User: The target is bacterial phosphoribosylformylglycinamidine synthase subunit PurQ.

Target sequence: MKAAVIRFPGSNCDFDMYYALQDFGVDADIVTKDQADFDDYDAIFLPGGFAYGDYLRTGAVARFSPAMKAVTQAADAGKLVVGVCNGFQILTEAGLLPGQLMRNAVDGKAPGFINDDVPLQVVNADTPFSSEYGAGATLTIPVAHGEGRYYADAETIANLYANHQVVFTYQENINGSVDNIAGITNKAGNVFGMMPHPERAVDELLGNTDGRAFFKGIVANILAKVK

Starting minibinder: MIKIVVKLKTEEGEKEFVMEFPEEDLKEVFDEKREELLKKIKDKQLRAIVDSELRYVVDFPPDQTFNRRVKVDGKEAIVEIKRYD

Modelled complex:
């Protein structure tokens, strides 16, 4: 199987995603914002990018790139599209996922940039991104974001639940996300976004492997479809 | 002047490791100071975790606390890193 990891300007978790995929035997390529198509790929990954400084507009710039046009086409064709952290922000700004990611704010206070390992809960275990965790499971995944507050209006939130699009929630309201939403799919279930970083919880040497089941489920889904 | 404080919180207690260097020397000196700090950490797994997390410290905004909650030999450990500028 073959996956693309898109390096947008300001990416610094692209190598973490690349190495996580290789650890699961995935043939991964790092590609640029100028990628013309994803016809030869089974899955596309948009990793996080939080380089200090000028990357405040990364999502807005990224959505007009040739790569994001190609991602939209691949998503419409049913390929897996995964956005982590800044990649989730890009997917919402491109209209591939509903809602938006805003500056962290909890109870009228600004917690600022959060850098910690946080407990999540599986809400929908019947997705490629969650199937290896099991219903009602918990997992502890690193976060590193200042604009991780998921927001959508009440109608959009109701639709997310009606269509089983909420996959993960935070166990505690760390960033002010509506309903503690940490990760969602689109209605078709092939586009996924989350703020926590499962790619930083894969290596046993580094002492947290709760992200391994995330990649295992994705790989299993692709292998079941590719014959 | 850049100061980086590493705290390792384990069942055996808390240990603290510090590196300091002039701000203008970051690119030239950081790797040497990192190596010096890592040699003081006896546990190979904790050393690898600290080494990995120090890679992020220079990329993130200053004056933040990085926390990793990990398992080392089946036991809980916290790796806390803070950069002061």
């Amino acid at each position: 199987m073959k996956a693309a990891v898109i390096r947008f300007p300001g990416s610094n978790c692209d190598f973490d995603m690349y190495y996580a995929l290789q650890d699961f035997g995935v043939d991964a390529d790092i590609v640029t914002k100028d990628q013309a198509d994803f016809d030869d790929y089974d899955a596309i990954f948009l990793p996080g990018g939080f380089a200090y400084g000028d990357y405040l507009r990364t999502g807005a710039v990224a959505r007009f790139s040739p790569a994001m046009k190609a991602v939209t086409q691949a998503a419409d064709a049913g390929k897996l599209v995964v956005g982590v952290c800044n990649g989730f922000q890009i997917l919402t700004e491109a209209g591939l996922l509903p809602g938006q990611l805003m500056r962290n704010a909890v109870d009228g206070k600004a917690p600022g940039f959060i850098n910690d390992d946080v407990p999540l809960q599986v809400v929908n275990a019947d997705t490629p991104f969650s199937s290896e965790y099991g219903a009602g499971a918990t997992l502890t995944i690193p976060v590193a974001h200042g604009e991780g507050r998921y927001y959508a209006d009440a109608e959009t939130i109701a639709n997310l639940y009606a269509n089983h699009q909420v996959v993960f929630t935070y166990q505690e309201n760390i960033n002010g996300s509506v309903d503690n939403i940490a990760g969602i799919t689109n209605k078709a279930g092939n586009v996924f976004g989350m703020m926590p970083h499962p790619e930083r919880a894969v290596d046993e040497l580094l002492g947290n492997t709760d992200g391994r089941a995330f990649f295992k489920g994705i790989v299993a889904n692709i292998l079941a479809k590719v014959k | 002047m850049i100061k980086i404080v590493v705290k390792l919180k384990t069942e055996e207690g808390e240990k603290e490791f510090v590196m300091e260097f002039p701000e203008e020397d970051l690119k030239e000196v950081f790797d040497e100071k990192r190596e010096e700090l890592l040699k003081k950490i006896k546990d190979k797994q904790l050393r690898a975790i600290v080494d990995s997390e120090l890679r992020y410290v220079v990329d993130f905004p200053p004056d933040q606390t990085f926390n990793r909650r990990v398992k080392v030999d089946g036991k809980e450990a916290i790796v806390e890193i803070k950069r002061y500028d």

All structures and binding outcomes here come from computation, not experiment.

What happens with the binder edits P62F, N67H and R68K?

Advisor: This candidate is predicted to weaken binding, so the starting design remains the parent. In a loop, F62 extends proline's contact with target Y52 to Y55 and F113. On strand 3, however, H67 loses asparagine's backbone hydrogen bond to target N115 and only grazes D116. K68 keeps the salt bridge to target D117, while its hydrogen bond moves from the backbone of R200 to that of L206. The losses at 67 may outweigh the added packing.

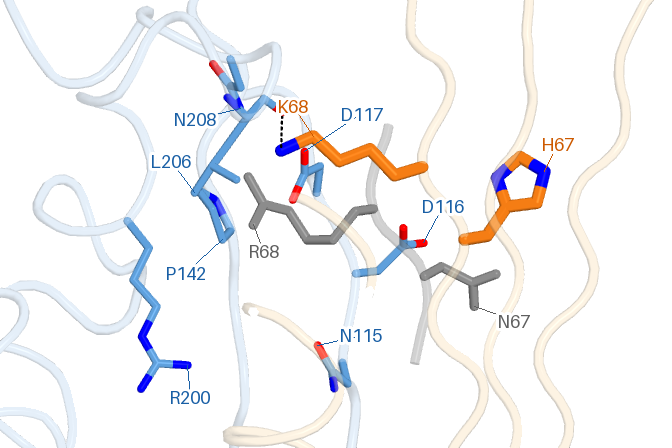
R68K and N67H near target N115, D116 and D117, with old side chains gray, new ones orange and target residues blue. The close-ups each come from a single predicted structure, whose polar contacts are dashed; some don't hold up in repeat predictions, and the text doesn't count them.

User: What about R69Q with V70S?

Advisor: Computed binding goes down. In the parent, these strand 3 residues rest against target D117 and G207, respectively. The candidate has no reliable pose, so a cost from removing positive charge and a nonpolar side chain is only an inference.

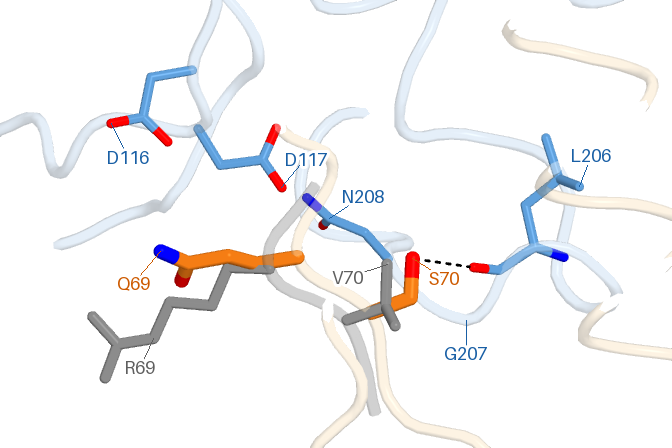
R69Q and V70S beside target D116, D117 and G207.

User: How do Q45Y, F60Y and R68V fare?

Advisor: They score far below the parent, with no dependable placement. Originally, Q45 on helix 2 hydrogen-bonds to the backbone of target E204 and L205, loop residue F60 lies against target F113, N115 and A144, and R68 pairs with target D117. Valine cannot make that salt bridge, though either tyrosine could also contribute.

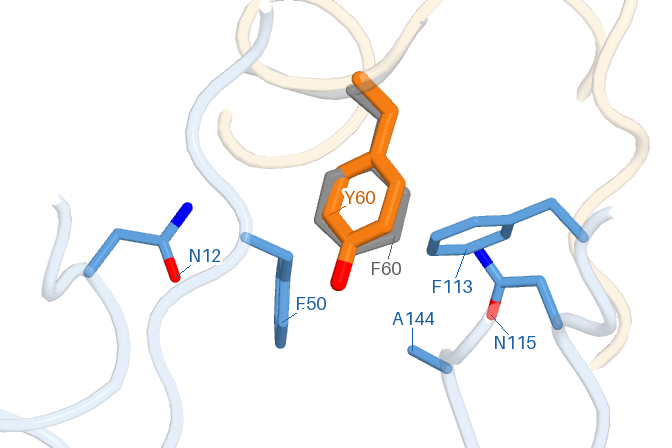
F60Y, overlaid on the parent's pose, near target F113, N115 and A144.

User: And E53F with R68H?

Advisor: The modelled interface deteriorates sharply, and the pose is uncertain. The parent's E53, on helix 2, forms a salt bridge with target R200, as R68 does with target D117. Phenylalanine and a mostly neutral histidine would probably sustain neither.

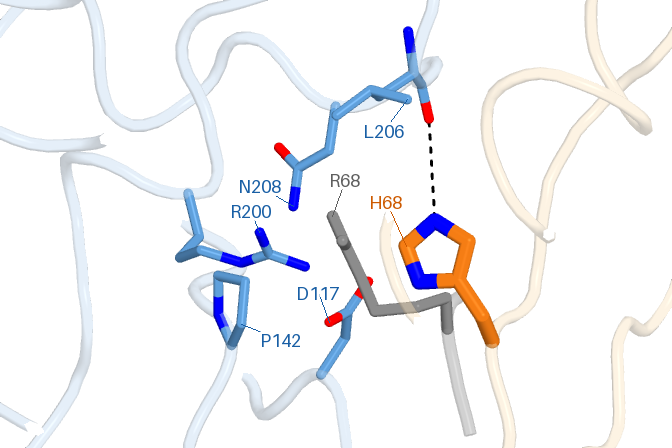
R68H near target D117 and R200.

User: What does N67H do alongside K71H?

Advisor: The pair is predicted to weaken binding. N67 and K71 tie strand 3 to target N115 and G207 through backbone hydrogen bonds, whereas the histidines only brush the surface. A side-chain edit can disturb a backbone bond, perhaps by changing how the strand lies.

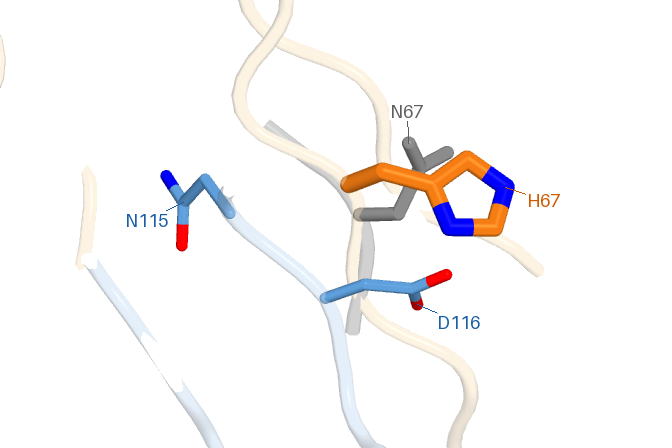
N67H beside target N115 and D116.

User: What follows from S52G and R68L?

Advisor: Computed binding drops steeply, leaving no trustworthy pose. S52 touches target L206 in the parent, and glycine removes that side chain and may loosen helix 2. Leucine at 68, meanwhile, has no charge to offer target D117.

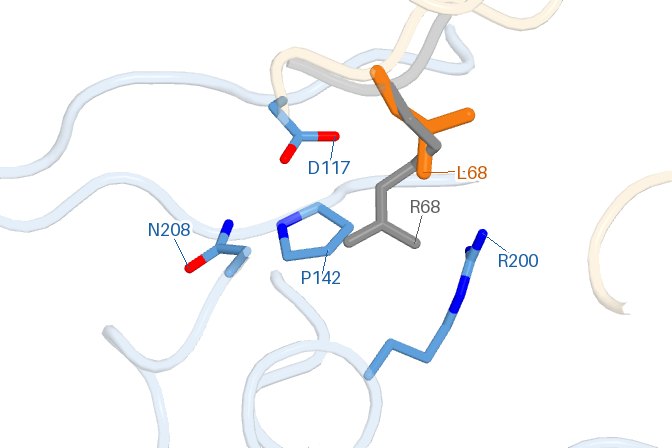
R68L, placed on the parent's pose, near target D117 and R200.

User: How about E28K and V72K?

Advisor: This candidate scores below the parent. Neither position 28 on helix 1 nor 72 on strand 3 touches the target consistently, before or after, so the contacts do not explain the result.

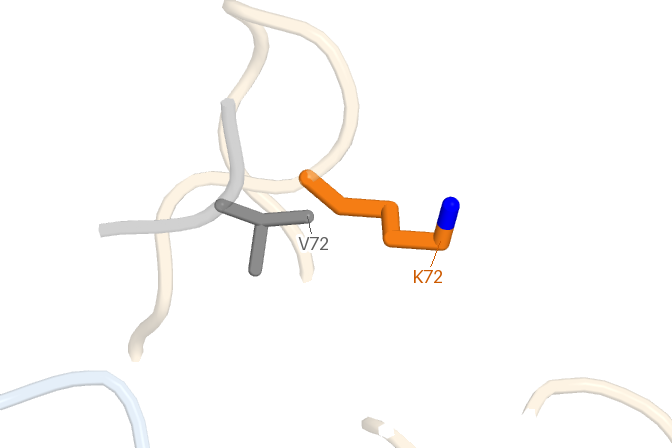
V72K, with no target residue near enough to draw.

User: Suppose the edits are Q64V and R68P?

Advisor: They are predicted to weaken binding greatly, and no convincing pose emerges. The parent's Q64 leans on target F113 from strand 3. Proline at 68 removes the charge facing target D117 and, lacking a backbone NH, may also distort that strand.

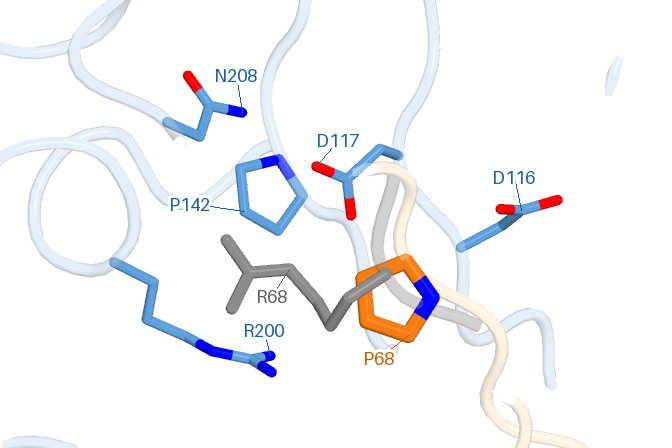
R68P, superimposed on the parent's pose, near target D116, D117 and R200.

User: What do Y56R and N67Y give?

Advisor: The modelled interface deteriorates. Y56 on helix 2 hydrogen-bonds to target D16 and lies against R200, while N67 meets target N115 and D116. Arginine at 56 might be repelled by target R200, but the new pose is too uncertain to tell.

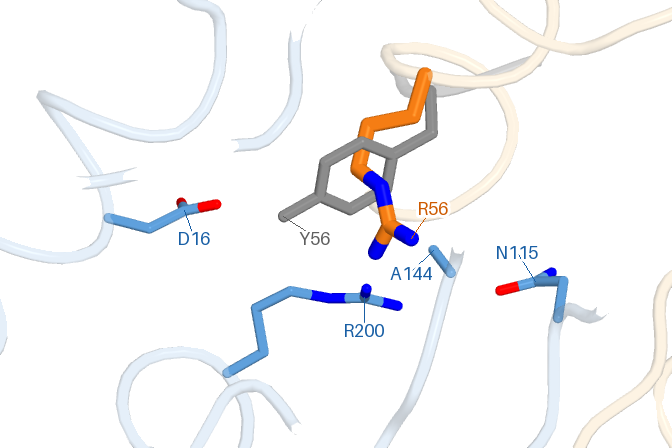
Y56R among target D16, N115, A144 and R200.

User: And D59Y combined with R68L?

Advisor: That scores far below the parent, without a reliable pose. D59, at the end of helix 2, originally shares a backbone hydrogen bond with target Y52. Tyrosine's effect there cannot be separated from another loss of positive charge at 68.

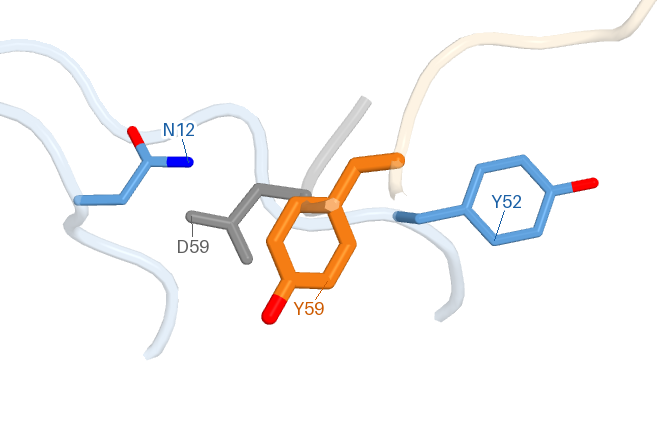
D59Y, laid onto the parent's pose, beside target N12 and Y52.

User: What about R55Y and Q64W?

Advisor: Computed binding goes down. Tyrosine cannot reproduce the salt bridge from R55 on helix 2 to target D16, and tryptophan may be too bulky where Q64 meets target F113. Both explanations are tentative, since the candidate cannot be placed with confidence.

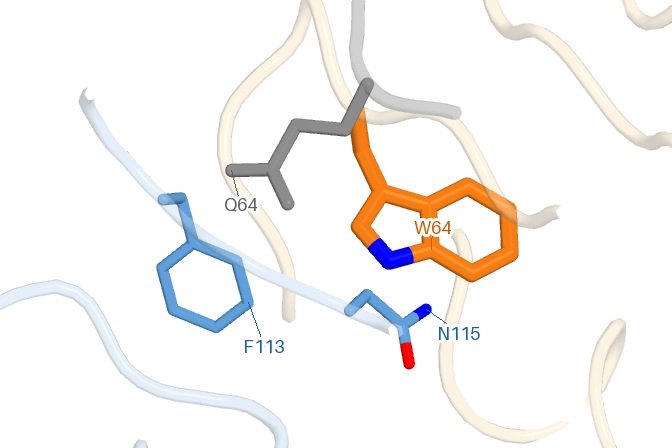
Q64W near target F113 and N115.

User: How does D59V with R68K turn out?

Advisor: It is predicted to strengthen binding and becomes the parent. V59 exchanges aspartate's backbone bond to target Y52 for packing against G49 and F113. K68 keeps the salt bridge to target D117 and stays near the like-charged R200, but loses the hydrogen bond to its backbone.

The pose also shifts: binder K44 reaches target L205, binder E53 and Y56 gain hydrogen bonds to target N115 and E199, respectively, and binder Q64 leaves target F113. Valine plausibly suits this aromatic patch better than a carboxylate does, although neither edit is tested alone.

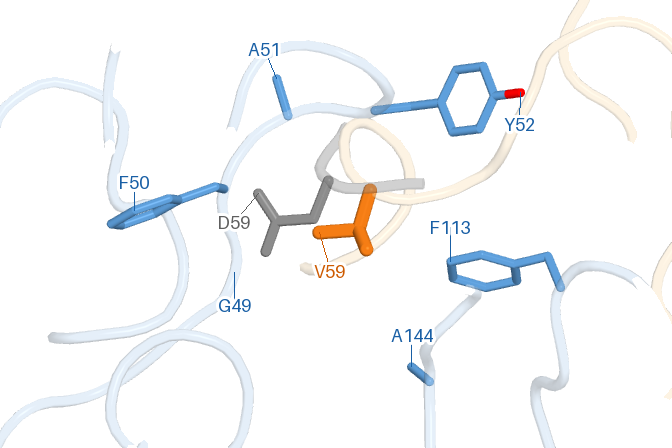
D59V near target G49, Y52 and F113, with the old binder laid onto the new pose.

User: From that parent, what do S52Q and V58I do?

Advisor: The modelled interface deteriorates. Both helix 2 positions keep their partners, target L206 for 52 and target N12 and Y52 for 58. Elsewhere, the hydrogen bonds just gained by E53 and Y56 disappear, and binder F66 loses contact with target F113. The larger side chains may nudge the binder out of alignment.

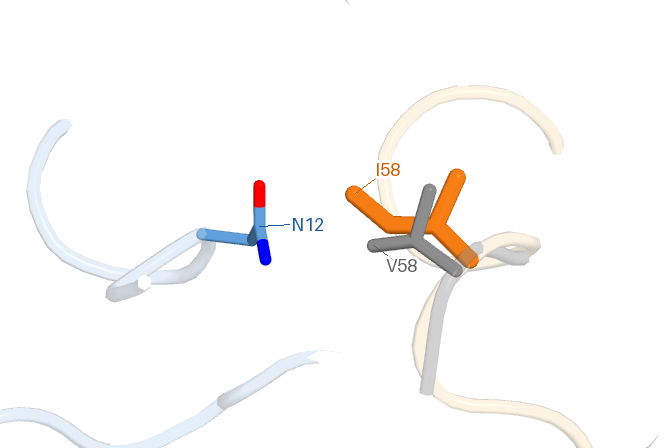
V58I beside target N12.

User: What happens with I49F, F66A and K68M?

Advisor: Computed binding falls a long way, and the pose is unresolved. In the parent, I49 on helix 2 sits against target L206, and F66 on strand 3 covers target F113 and N115. Phenylalanine may crowd the first site, alanine removes the ring from the second, and methionine cannot form a salt bridge with target D117.

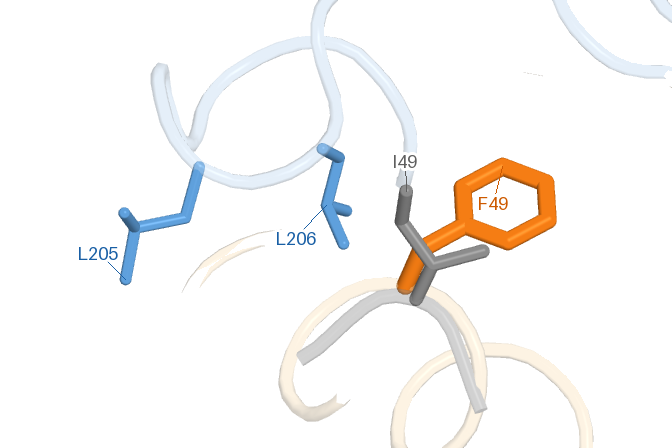
I49F, overlaid on the parent's pose, near target L205 and L206.

User: And Y56I with F60A?

Advisor: The modelled interface improves, and both edits carry forward. Y56 contacts target C13, H197 and R200 and hydrogen-bonds to E199, whereas I56 keeps R200 and otherwise packs against target F113, N115 and A144. Shrinking F60 to alanine retains target F113 but gives up N115, and binder V58 loses its packing against target N12. Since I56 now touches the patch that F60 covers in the starting design, the edits may cooperate, with alanine making room for isoleucine.

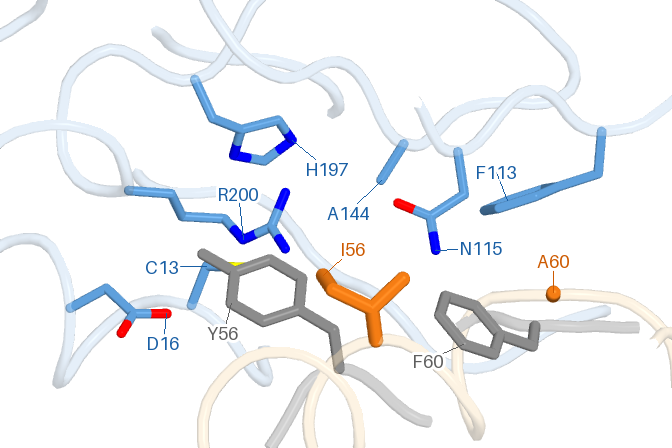
Y56I and F60A near target F113, N115, A144 and R200.

User: What is the effect of P61F and P62W?

Advisor: They are predicted to weaken binding substantially. Both loop prolines rest on target Y52, and P61 also meets target F113. F61 merely skims Y52, and W62 finds no lasting contact. Binder R55 gains a hydrogen bond to the backbone of target N12, but binder V59 loses target G49. The rigid prolines probably hold a loop shape that fits this surface.

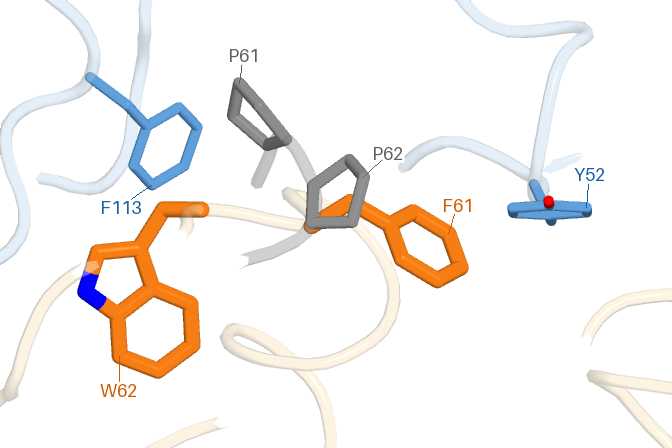
P61F and P62W beside target Y52 and F113.

User: How do K7T, S52L and E76D compare?

Advisor: Computed binding goes up, making this candidate the parent. L52 keeps serine's contact with target L206 and replaces its hydrogen bond to R200 with packing. The gain comes despite binder E53 losing its salt bridge to target R200 and binder V59 leaving target G49.

Leucine favors helices and may suit the nonpolar parts of target L206 and R200 better than serine, glycine or glutamine. Positions 7 and 76, on strands 1 and 4, have no stable target contact before or after, so S52L is the likeliest contributor, though it is not isolated.

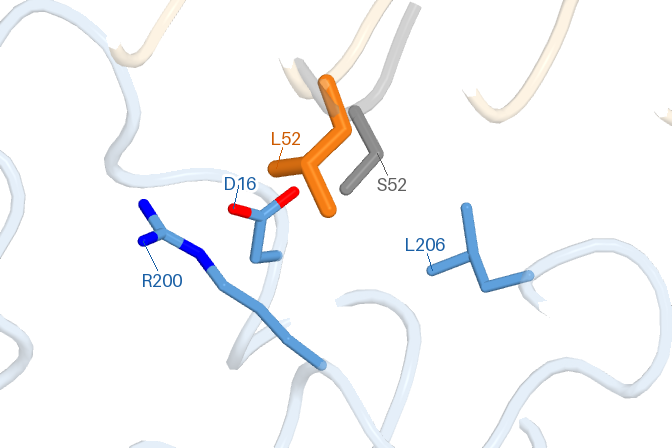
S52L among target D16, R200 and L206.

User: Which design is best overall, and what does this target want from a binder?

Advisor: The best carries K7T, S52L, Y56I, D59V, F60A, R68K and E76D. It scores far above the start, and its interface is predicted with confidence.

Final sequence: MIKIVVTLKTEEGEKEFVMEFPEEDLKEVFDEKREELLKKIKDKQLRAIVDLELRIVVVAPPDQTFNKRVKVDGKDAIVEIKRYD

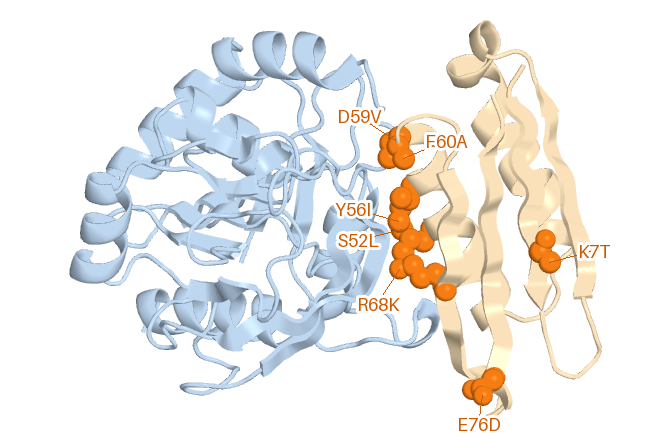
The whole final complex, with the target pale blue, the binder pale orange and side chains that differ from the start as orange spheres.

The predictions favor a largely aliphatic face on helix 2. Binder Q45 and A48 meet target L205, binder I49 and L52 meet target L206, and binder I56 fits against target F113, N115 and A144. In the final pose, binder V59 contacts target N12, F50 and A51 and makes a backbone hydrogen bond to Y52. Beyond the helix, a small A60, the prolines at 61 and 62 and an aromatic F66 together cover target Y52 and F113.

Around this packing, the predictions favor positive charges at 55 and 68, facing target D16 and D117, while binder E53 and K68 hydrogen-bond to target N115. Position 68 shows the most consistent pattern: every candidate without arginine or lysine there scores far below its parent, although each also carries other edits.

The changes to avoid, as far as these combined edits show, are removing those positive charges, replacing the loop prolines with large aromatics, and putting histidine or tyrosine at 67. Added bulk is no dependable route to better computed binding, which here favors moderately sized nonpolar side chains flanked by well-matched charges.